A lysine on a loop of the target, a bacterial HTH arsR-type domain-containing protein, lay where the two chains of an antibody Fv met, held by an acidic side chain from each. Every structure, contact and outcome described here was predicted by a model, and none was measured in an experiment.

The target had this sequence: MRLKHFNVSFGEQVFKALGDESRIRILNLLQKNKEMCISDIEQVLDFTQTKTSRHLIYLKNSGLVSFRRVDNWVYYFLRDETADLLNQVFNYLEKDDVLIKDQNTYLVLYSNRELAVNKLHNRKWVAAP

The starting Fv was: VH: QVQLQESGPGLVKPSETLSLTCTVSGFTVKLYWLHWVRQAPGKGLEWLGVIFPHEIIYYNTPFTSRLTISVDTSKNQFSLKLSSVTAADTAVYYCAREEPHYFGHWGQGTLVTVSS VL: EIVLTQSPDFQSVTPKEKVTITCRASQSVGNNLHWYQQKPDQSPKLLIKHASTLLSGIPSRFSGSGSGTDFTLTINSLEAEDAATYYCQQDFYRSTTFGQGTKLEIK

Co-folded model of the target and the binder:
Amino acid sequence: MRLKHFNVSFGEQVFKALGDESRIRILNLLQKNKEMCISDIEQVLDFTQTKTSRHLIYLKNSGLVSFRRVDNWVYYFLRDETADLLNQVFNYLEKDDVLIKDQNTYLVLYSNRELAVNKLHNRKWVAAP
Amino acid sequence: QVQLQESGPGLVKPSETLSLTCTVSGFTVKLYWLHWVRQAPGKGLEWLGVIFPHEIIYYNTPFTSRLTISVDTSKNQFSLKLSSVTAADTAVYYCAREEPHYFGHWGQGTLVTVSS
Amino acid sequence: EIVLTQSPDFQSVTPKEKVTITCRASQSVGNNLHWYQQKPDQSPKLLIKHASTLLSGIPSRFSGSGSGTDFTLTINSLEAEDAATYYCQQDFYRSTTFGQGTKLEIK
């Protein structure tokens, strides 16, 4: 139970964040897949880098997501304070065609993880130097 | 071809540390969620924990004080250490690779007996 | 913690009959519920992923249904080789749990 960390002010931020289709799609992927790097989110959702970054910054500033750096990669994940709430939200949305398609696209990417990660790593690392 | 293989001592004394290594082939440990699961003789499956390389680790709650999972990317291996073992820790230990949310690939399992 | 409770714990069945195994989750897991078969001295083998998706190479007599908290594994015409222990499993967010298992034997 997270009641002592979840108040009206934070609840308002959560509901405002859920008031956007692009952020719902990002949150669904993070809720279902533990964490994802920015490039995976862009590829699954077919978002531009700018669109992806703007929504992730919004979610981070709202306190819904956090990130960690691993080498040259940034991985986003849901903060614990909202895990139970977001589980409930996405149970109500479990049959939505857009969210189902997003998750299926991720599963394809994940099944090709060796190729996808090597391609992203080689492109960013080689292109930078 | 994806393969996982557990290895380590089959007998461990009470109060000592149980130590196992999972050696994999056909994939890079760095890129996957990697799990340890055990099964006491005649009992059900018990999840121990998971590692995603670069320090993302989740342990099953009863084991948080005794369990360490680690990865050696240079050897393409990941490992389990369980300290202060008792007879209750006697089990077949499996390593497994996650396909998101389910275990598509398992090692063959190795029996570890805790006995004086 | 999410608890998975299977029913029955044990069932003795006649070949060609329909077998139903249930799994109840203490909290909703959406479709994040998977079924495994384990024969004696073998590793678990995944049969069904995401509640209802049958893995390639698994006989079509196996099927899964359900969402949320209530899930069912069905074997529509039991074969002798289906004698095994069956487990449900969830991996919601940060933890994994297994059901206690259902052992099927042939009469």

Residues are numbered sequentially along each chain, not by an antibody convention. The lysine, target Lys34, formed salt bridges with heavy-chain Glu98 and light-chain Asp91. Around it, heavy-chain CDR1 and CDR3 met the helical stretch from target Tyr106 to Val117, while heavy-chain CDR2 covered the strand residues Arg68, Val70 and Tyr75 of the target. Light-chain CDR3 reached target Leu78, Asp80 and Asn87. Each mutant was built on and compared with the template, the best design up to that point.

The first mutant carried heavy-chain W33K, replacing a CDR1 tryptophan that rested against target Lys34 and Tyr110. The substitution was computed to be neutral, and the template was kept. The lysine hydrogen-bonded to target Tyr106 and the backbone of target Asn33, while other contacts lapsed, including that of heavy-chain Tyr32 with target Tyr110. The new polar bonds may have roughly repaid the lost packing.

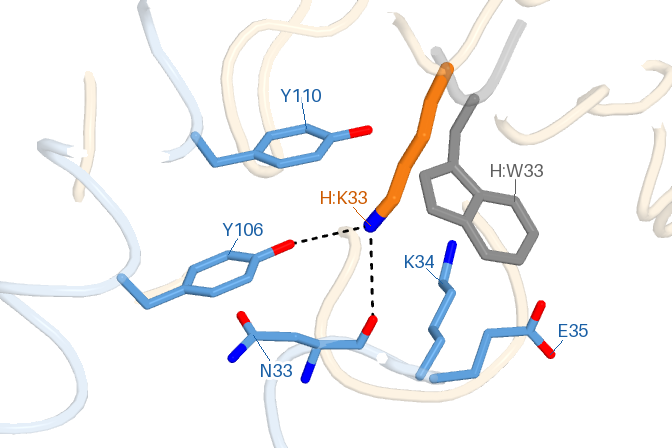
Heavy-chain W33K is shown with the old side chain in gray, the new one in orange, and target Asn33, Lys34, Tyr106 and Tyr110 in blue. The close-ups each come from a single predicted structure, whose polar contacts are dashed; the discussion ignores those that don't recur across predictions.

In heavy-chain CDR2, H54K replaced a histidine that touched target Val70. This change was computed to be favorable, and the mutant became the template. The lysine found no lasting partner, and a hydrogen bond from heavy-chain Thr28 to target Glu114 was lost, so the contacts did not explain the gain.

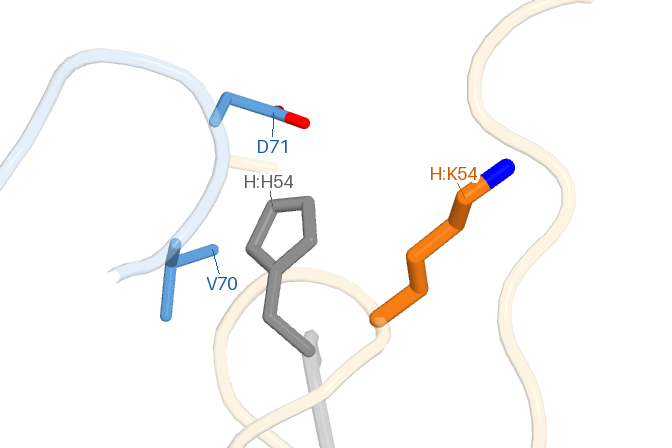
Heavy-chain H54K is shown beside target Val70 and Asp71.

Heavy-chain W33D returned to the tryptophan, which now lay against target Lys34, Glu35 and Tyr110 and made a backbone hydrogen bond with Tyr110. Aspartate was computed to be strongly unfavorable and was discarded. The Fv could no longer be placed reliably on the target. Since lysine had been tolerated, loss of the ring alone was an unlikely cause; more plausibly, aspartate was too short to fill the space and brought a negative charge near target Glu35.

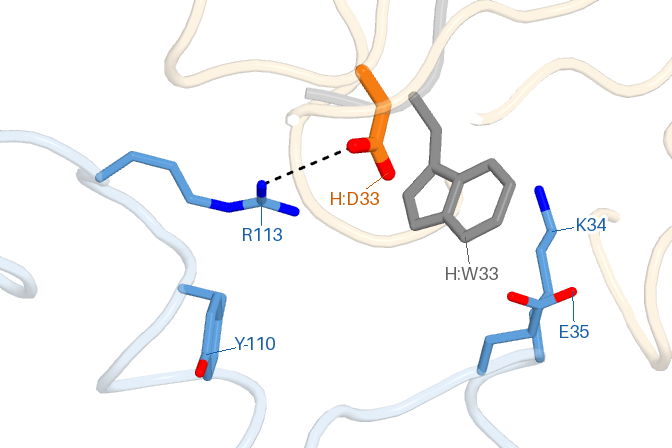
Heavy-chain W33D is shown with target Lys34, Glu35, Tyr110 and Arg113.

The next mutant combined heavy-chain F52M and E98Y. The CDR2 phenylalanine had leaned on target Tyr75, and the CDR3 glutamate had paired with target Lys34. Together the substitutions were computed to be highly unfavorable, and neither was kept. No dependable model of the complex emerged. Tyrosine cannot balance a lysine's charge, which offered one explanation, but the lost aromatic contact could also have contributed.

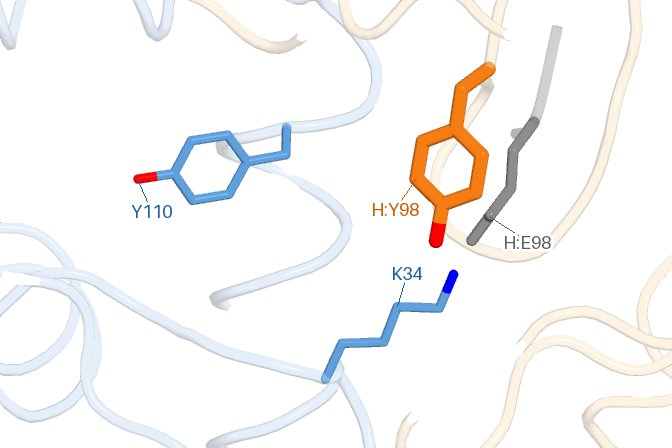
Heavy-chain E98Y is shown near target Lys34 and Tyr110.

Heavy-chain P53S exchanged a CDR2 proline that sat against target Val70. The computed effect was favorable, and serine entered the template. It only grazed target Val70 and Tyr75, but its neighbor, heavy-chain Lys54, now formed a salt bridge with target Asp71. Proline restricts the backbone, so its removal may have let the loop settle better against the strands.

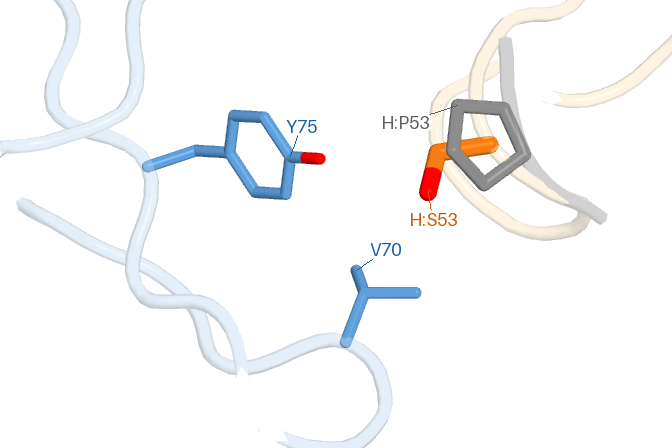
Heavy-chain P53S is shown with target Val70 and Tyr75.

A triple mutant joined heavy-chain Y58A and P100I to light-chain F92L. The CDR2 tyrosine had touched and hydrogen-bonded to target Glu35. In the CDR3 loops, the proline had met target Leu107 and Tyr110, and the phenylalanine target Gln31 and Asn87. The set was computed to be unfavorable by a wide margin and was dropped. The Fv shifted: the alanine had no stable contact, the isoleucine lay against target Tyr110 and Ser111, and the leucine moved to target Lys32. Heavy-chain Tyr32 and Trp33 both lost hold of target Tyr110. This broad disturbance probably mattered, but it could not be assigned to any one substitution.

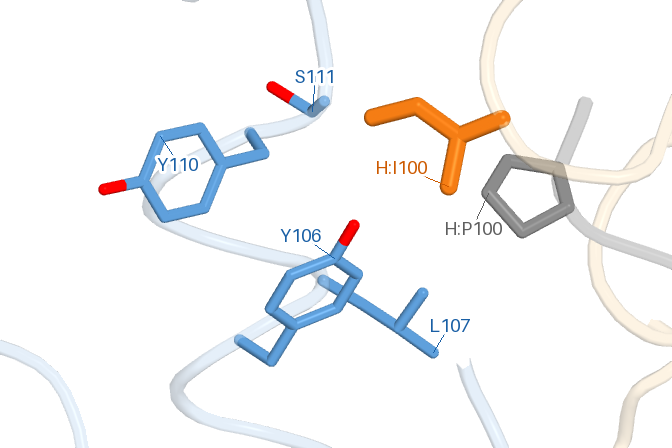
Heavy-chain P100I is shown among target Tyr106, Leu107, Tyr110 and Ser111.

Heavy-chain K54N removed the lysine that paired with target Asp71. It was computed to make little difference, so lysine stayed. Asparagine made no persistent contact, which suggested that the salt bridge was worth little, as is common for charge pairs exposed to water. The earlier gain here may have come mainly from removing histidine.

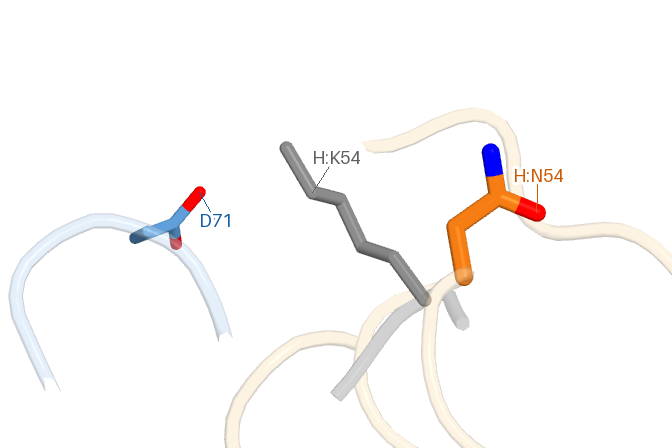
Heavy-chain K54N is shown beside target Asp71.

Light-chain F92Y added a hydroxyl to the CDR3 ring that touched target Gln31 and Asn87. The computed outcome was neutral, and the template retained phenylalanine. Tyrosine kept the same partners, so the shared ring apparently supplied what this contact offered.

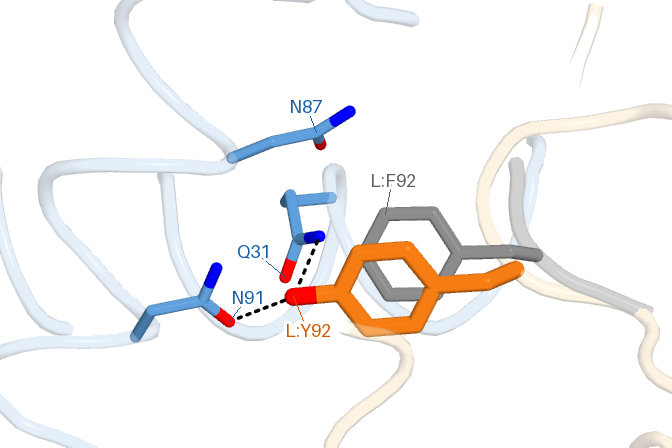
Light-chain F92Y is shown with target Gln31, Asn87 and Asn91.

Heavy-chain I56D altered a CDR2 isoleucine nestled among target Glu35, Arg68, Val70 and Tyr75. Computed to be strongly unfavorable, the mutant was set aside. Its position on the target was too uncertain for contacts to be read. Isoleucine probably suited the nonpolar surfaces of the valine and tyrosine, whereas a carboxylate would have had to shed water and approach a glutamate, costs the nearby arginine seemingly could not offset.

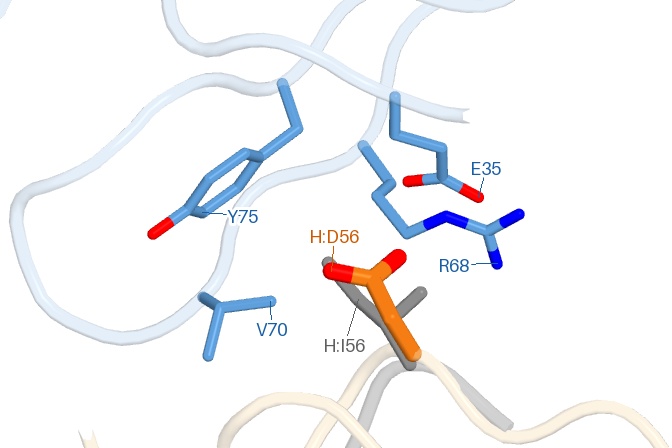
Heavy-chain I56D, laid onto the template's pose, is shown with target Glu35, Arg68, Val70 and Tyr75.

In heavy-chain CDR1, F27M replaced a phenylalanine that only brushed target Glu114. This substitution was computed to be neutral and was not adopted. Methionine was just as peripheral, which may explain the tolerance. Heavy-chain Leu31 gained contact with target Arg113, and heavy-chain Ser53 packed against and hydrogen-bonded to target Tyr75, without evident benefit.

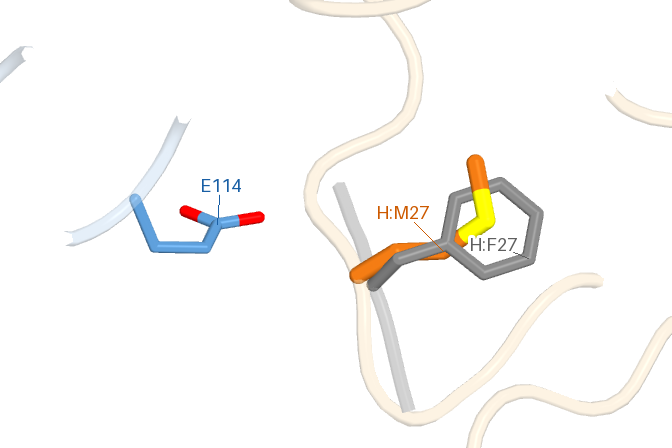
Heavy-chain F27M is shown near target Glu114.

Heavy-chain Y32F was then paired with light-chain R94F. The CDR1 tyrosine had rested on target Tyr110 and Arg113, while the CDR3 arginine had formed a salt bridge with target Asp80 and a hydrogen bond to the backbone of target Leu78. The pair was computed to be unfavorable, leaving the template unchanged. Heavy-chain Phe32 kept only target Tyr110, and light-chain Phe94 merely skimmed target Lys34, Leu78 and Asp80. Heavy-chain His101 also lost a hydrogen bond to target Asn33. A phenyl ring cannot reproduce arginine's polar bonds, a likely cost, although either substitution could have contributed.

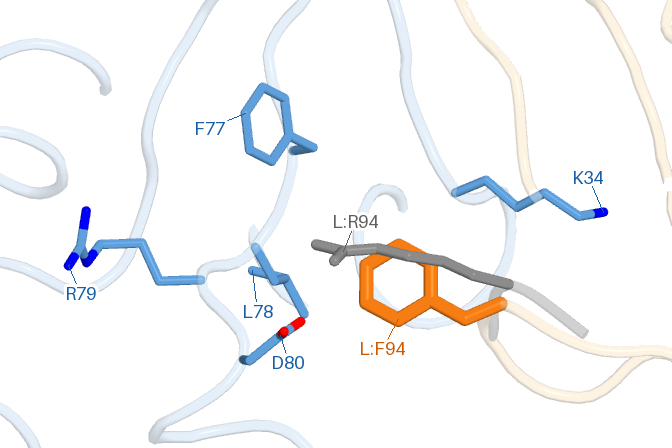
Light-chain R94F is shown with target Lys34, Leu78 and Asp80.

Another mutant combined light-chain R94F with light-chain Y93F, changing both that arginine and the adjacent tyrosine, which touched target Leu78 and Ala83. The computed result was again unfavorable, and both original residues stayed. Light-chain Phe93 met target Ala83 and Asn87, and light-chain Phe94 lay against target Lys34. The arginine's bonds were gone, as was the link from heavy-chain His101 to target Asn33. Because both double mutants shared R94F, it was the simplest explanation, though it was never tested alone.

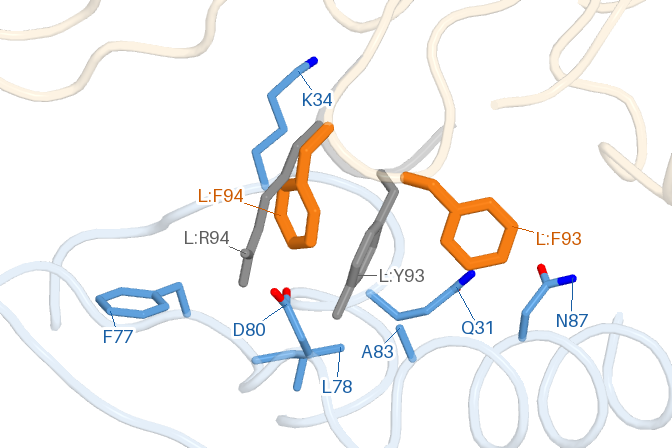
Light-chain Y93F and R94F are shown with target Lys34, Leu78, Asp80, Ala83 and Asn87.

Heavy-chain L34V and P100L came together. The CDR1 leucine had no regular contact with the target, and the CDR3 proline lay on target Leu107 and Tyr110. This mutant was computed to be strongly favorable and became the template. The valine also stayed out of the interface, whereas heavy-chain Leu100 kept the proline's partners and reached target Tyr106. Fuller coverage of this hydrophobic helix face was a plausible reason, but the valine might have helped by adjusting the support beneath the loops. Heavy-chain Leu31 and Ser53 gained the same contacts as in the neutral F27M mutant, so those were unlikely to account for the result.

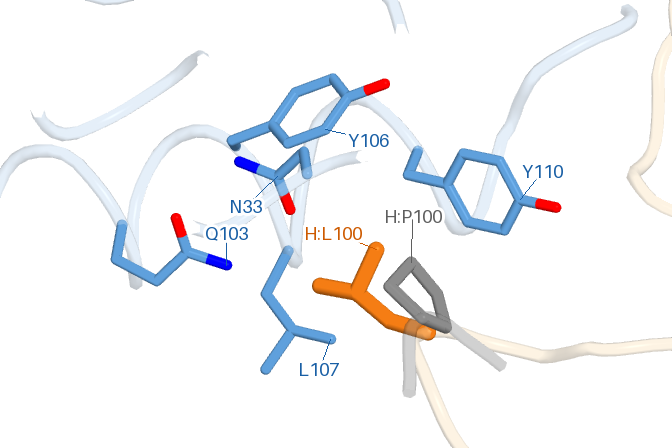
Heavy-chain P100L is shown among target Gln103, Tyr106, Leu107 and Tyr110.

Heavy-chain Y32M replaced a tyrosine that by now lay against target Tyr110, Arg113 and Glu114 and hydrogen-bonded to the glutamate. Methionine was computed to be highly unfavorable and was rejected. It held no stable contact, and hydrogen bonds from heavy-chain Thr28, Trp33 and Ser53 disappeared, although the light chain gained contacts with target Glu94 and Leu107. The rigid ring and its hydroxyl had probably braced CDR1 against the target in a way that a flexible side chain could not.

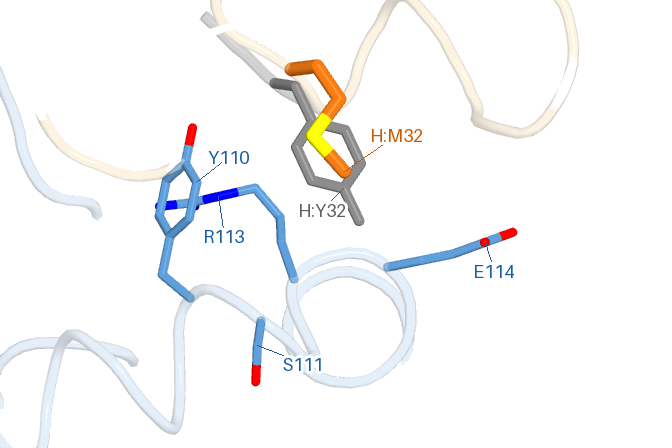
Heavy-chain Y32M is shown with target Tyr110, Ser111, Arg113 and Glu114.

Heavy-chain T28S and L100T were combined with light-chain Y93Q. The CDR1 threonine had made a backbone hydrogen bond with target Glu114, the leucine had covered target Tyr106, Leu107 and Tyr110, and the tyrosine had touched target Leu78 and Ala83. The combination was computed to be favorable and was carried forward. Heavy-chain Ser28 preserved the backbone bond, heavy-chain Thr100 added target Ser111 to the leucine's partners, and light-chain Gln93 hydrogen-bonded to target Asn87. Light-chain His50 reached target Leu107, while heavy-chain Tyr32 and Trp33 released target Tyr110. The new polar side chains may have suited the target's serine and asparagine, but their separate effects were unresolved.

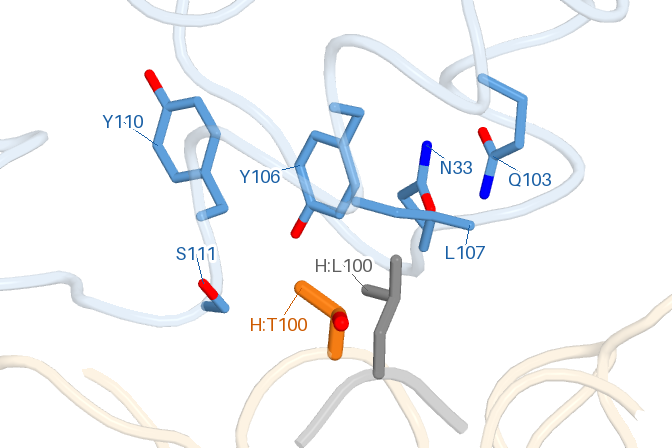
Heavy-chain L100T is shown with target Tyr106, Leu107, Tyr110 and Ser111.

That mutant was the best design overall, computed to be far more favorable than the start and with a confidently predicted interface. It carried heavy-chain T28S, L34V, P53S, H54K and P100T, together with light-chain Y93Q.

Its sequence was: VH: QVQLQESGPGLVKPSETLSLTCTVSGFSVKLYWVHWVRQAPGKGLEWLGVIFSKEIIYYNTPFTSRLTISVDTSKNQFSLKLSSVTAADTAVYYCAREETHYFGHWGQGTLVTVSS VL: EIVLTQSPDFQSVTPKEKVTITCRASQSVGNNLHWYQQKPDQSPKLLIKHASTLLSGIPSRFSGSGSGTDFTLTINSLEAEDAATYYCQQDFQRSTTFGQGTKLEIK

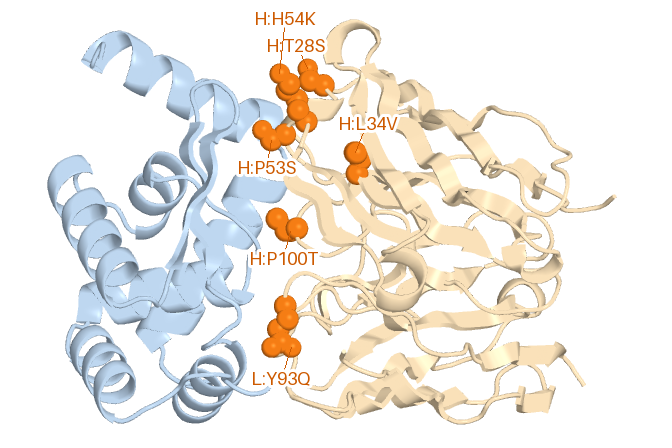
The final complex is shown with the target in pale blue, the Fv in pale orange, and the side chains that differ from the start as orange spheres.

The predictions favored a binder that met the target's loop charges with opposite ones: acids at heavy-chain 98 and light-chain 91 for target Lys34, and arginine at light-chain 94 for target Asp80, although none of these was varied alone. The clearest requirements were tyrosine at heavy-chain 32 against target Arg113 and Glu114, a large or long side chain at heavy-chain 33, and a hydrophobic one at heavy-chain 56 against the strands. Serine was preferred to proline at heavy-chain 53. The best designs also covered target Tyr106, Leu107 and Tyr110 with leucine or threonine at heavy-chain 100, each introduced alongside other substitutions.

There was latitude for lysine or asparagine at heavy-chain 54, phenylalanine or methionine at heavy-chain 27, and phenylalanine or tyrosine at light-chain 92. The predictions argued against aspartate at heavy-chain 33 or 56, both near target Glu35, against methionine at heavy-chain 32, and against combinations that traded the charged partners of target Lys34 or Asp80 for aromatic rings.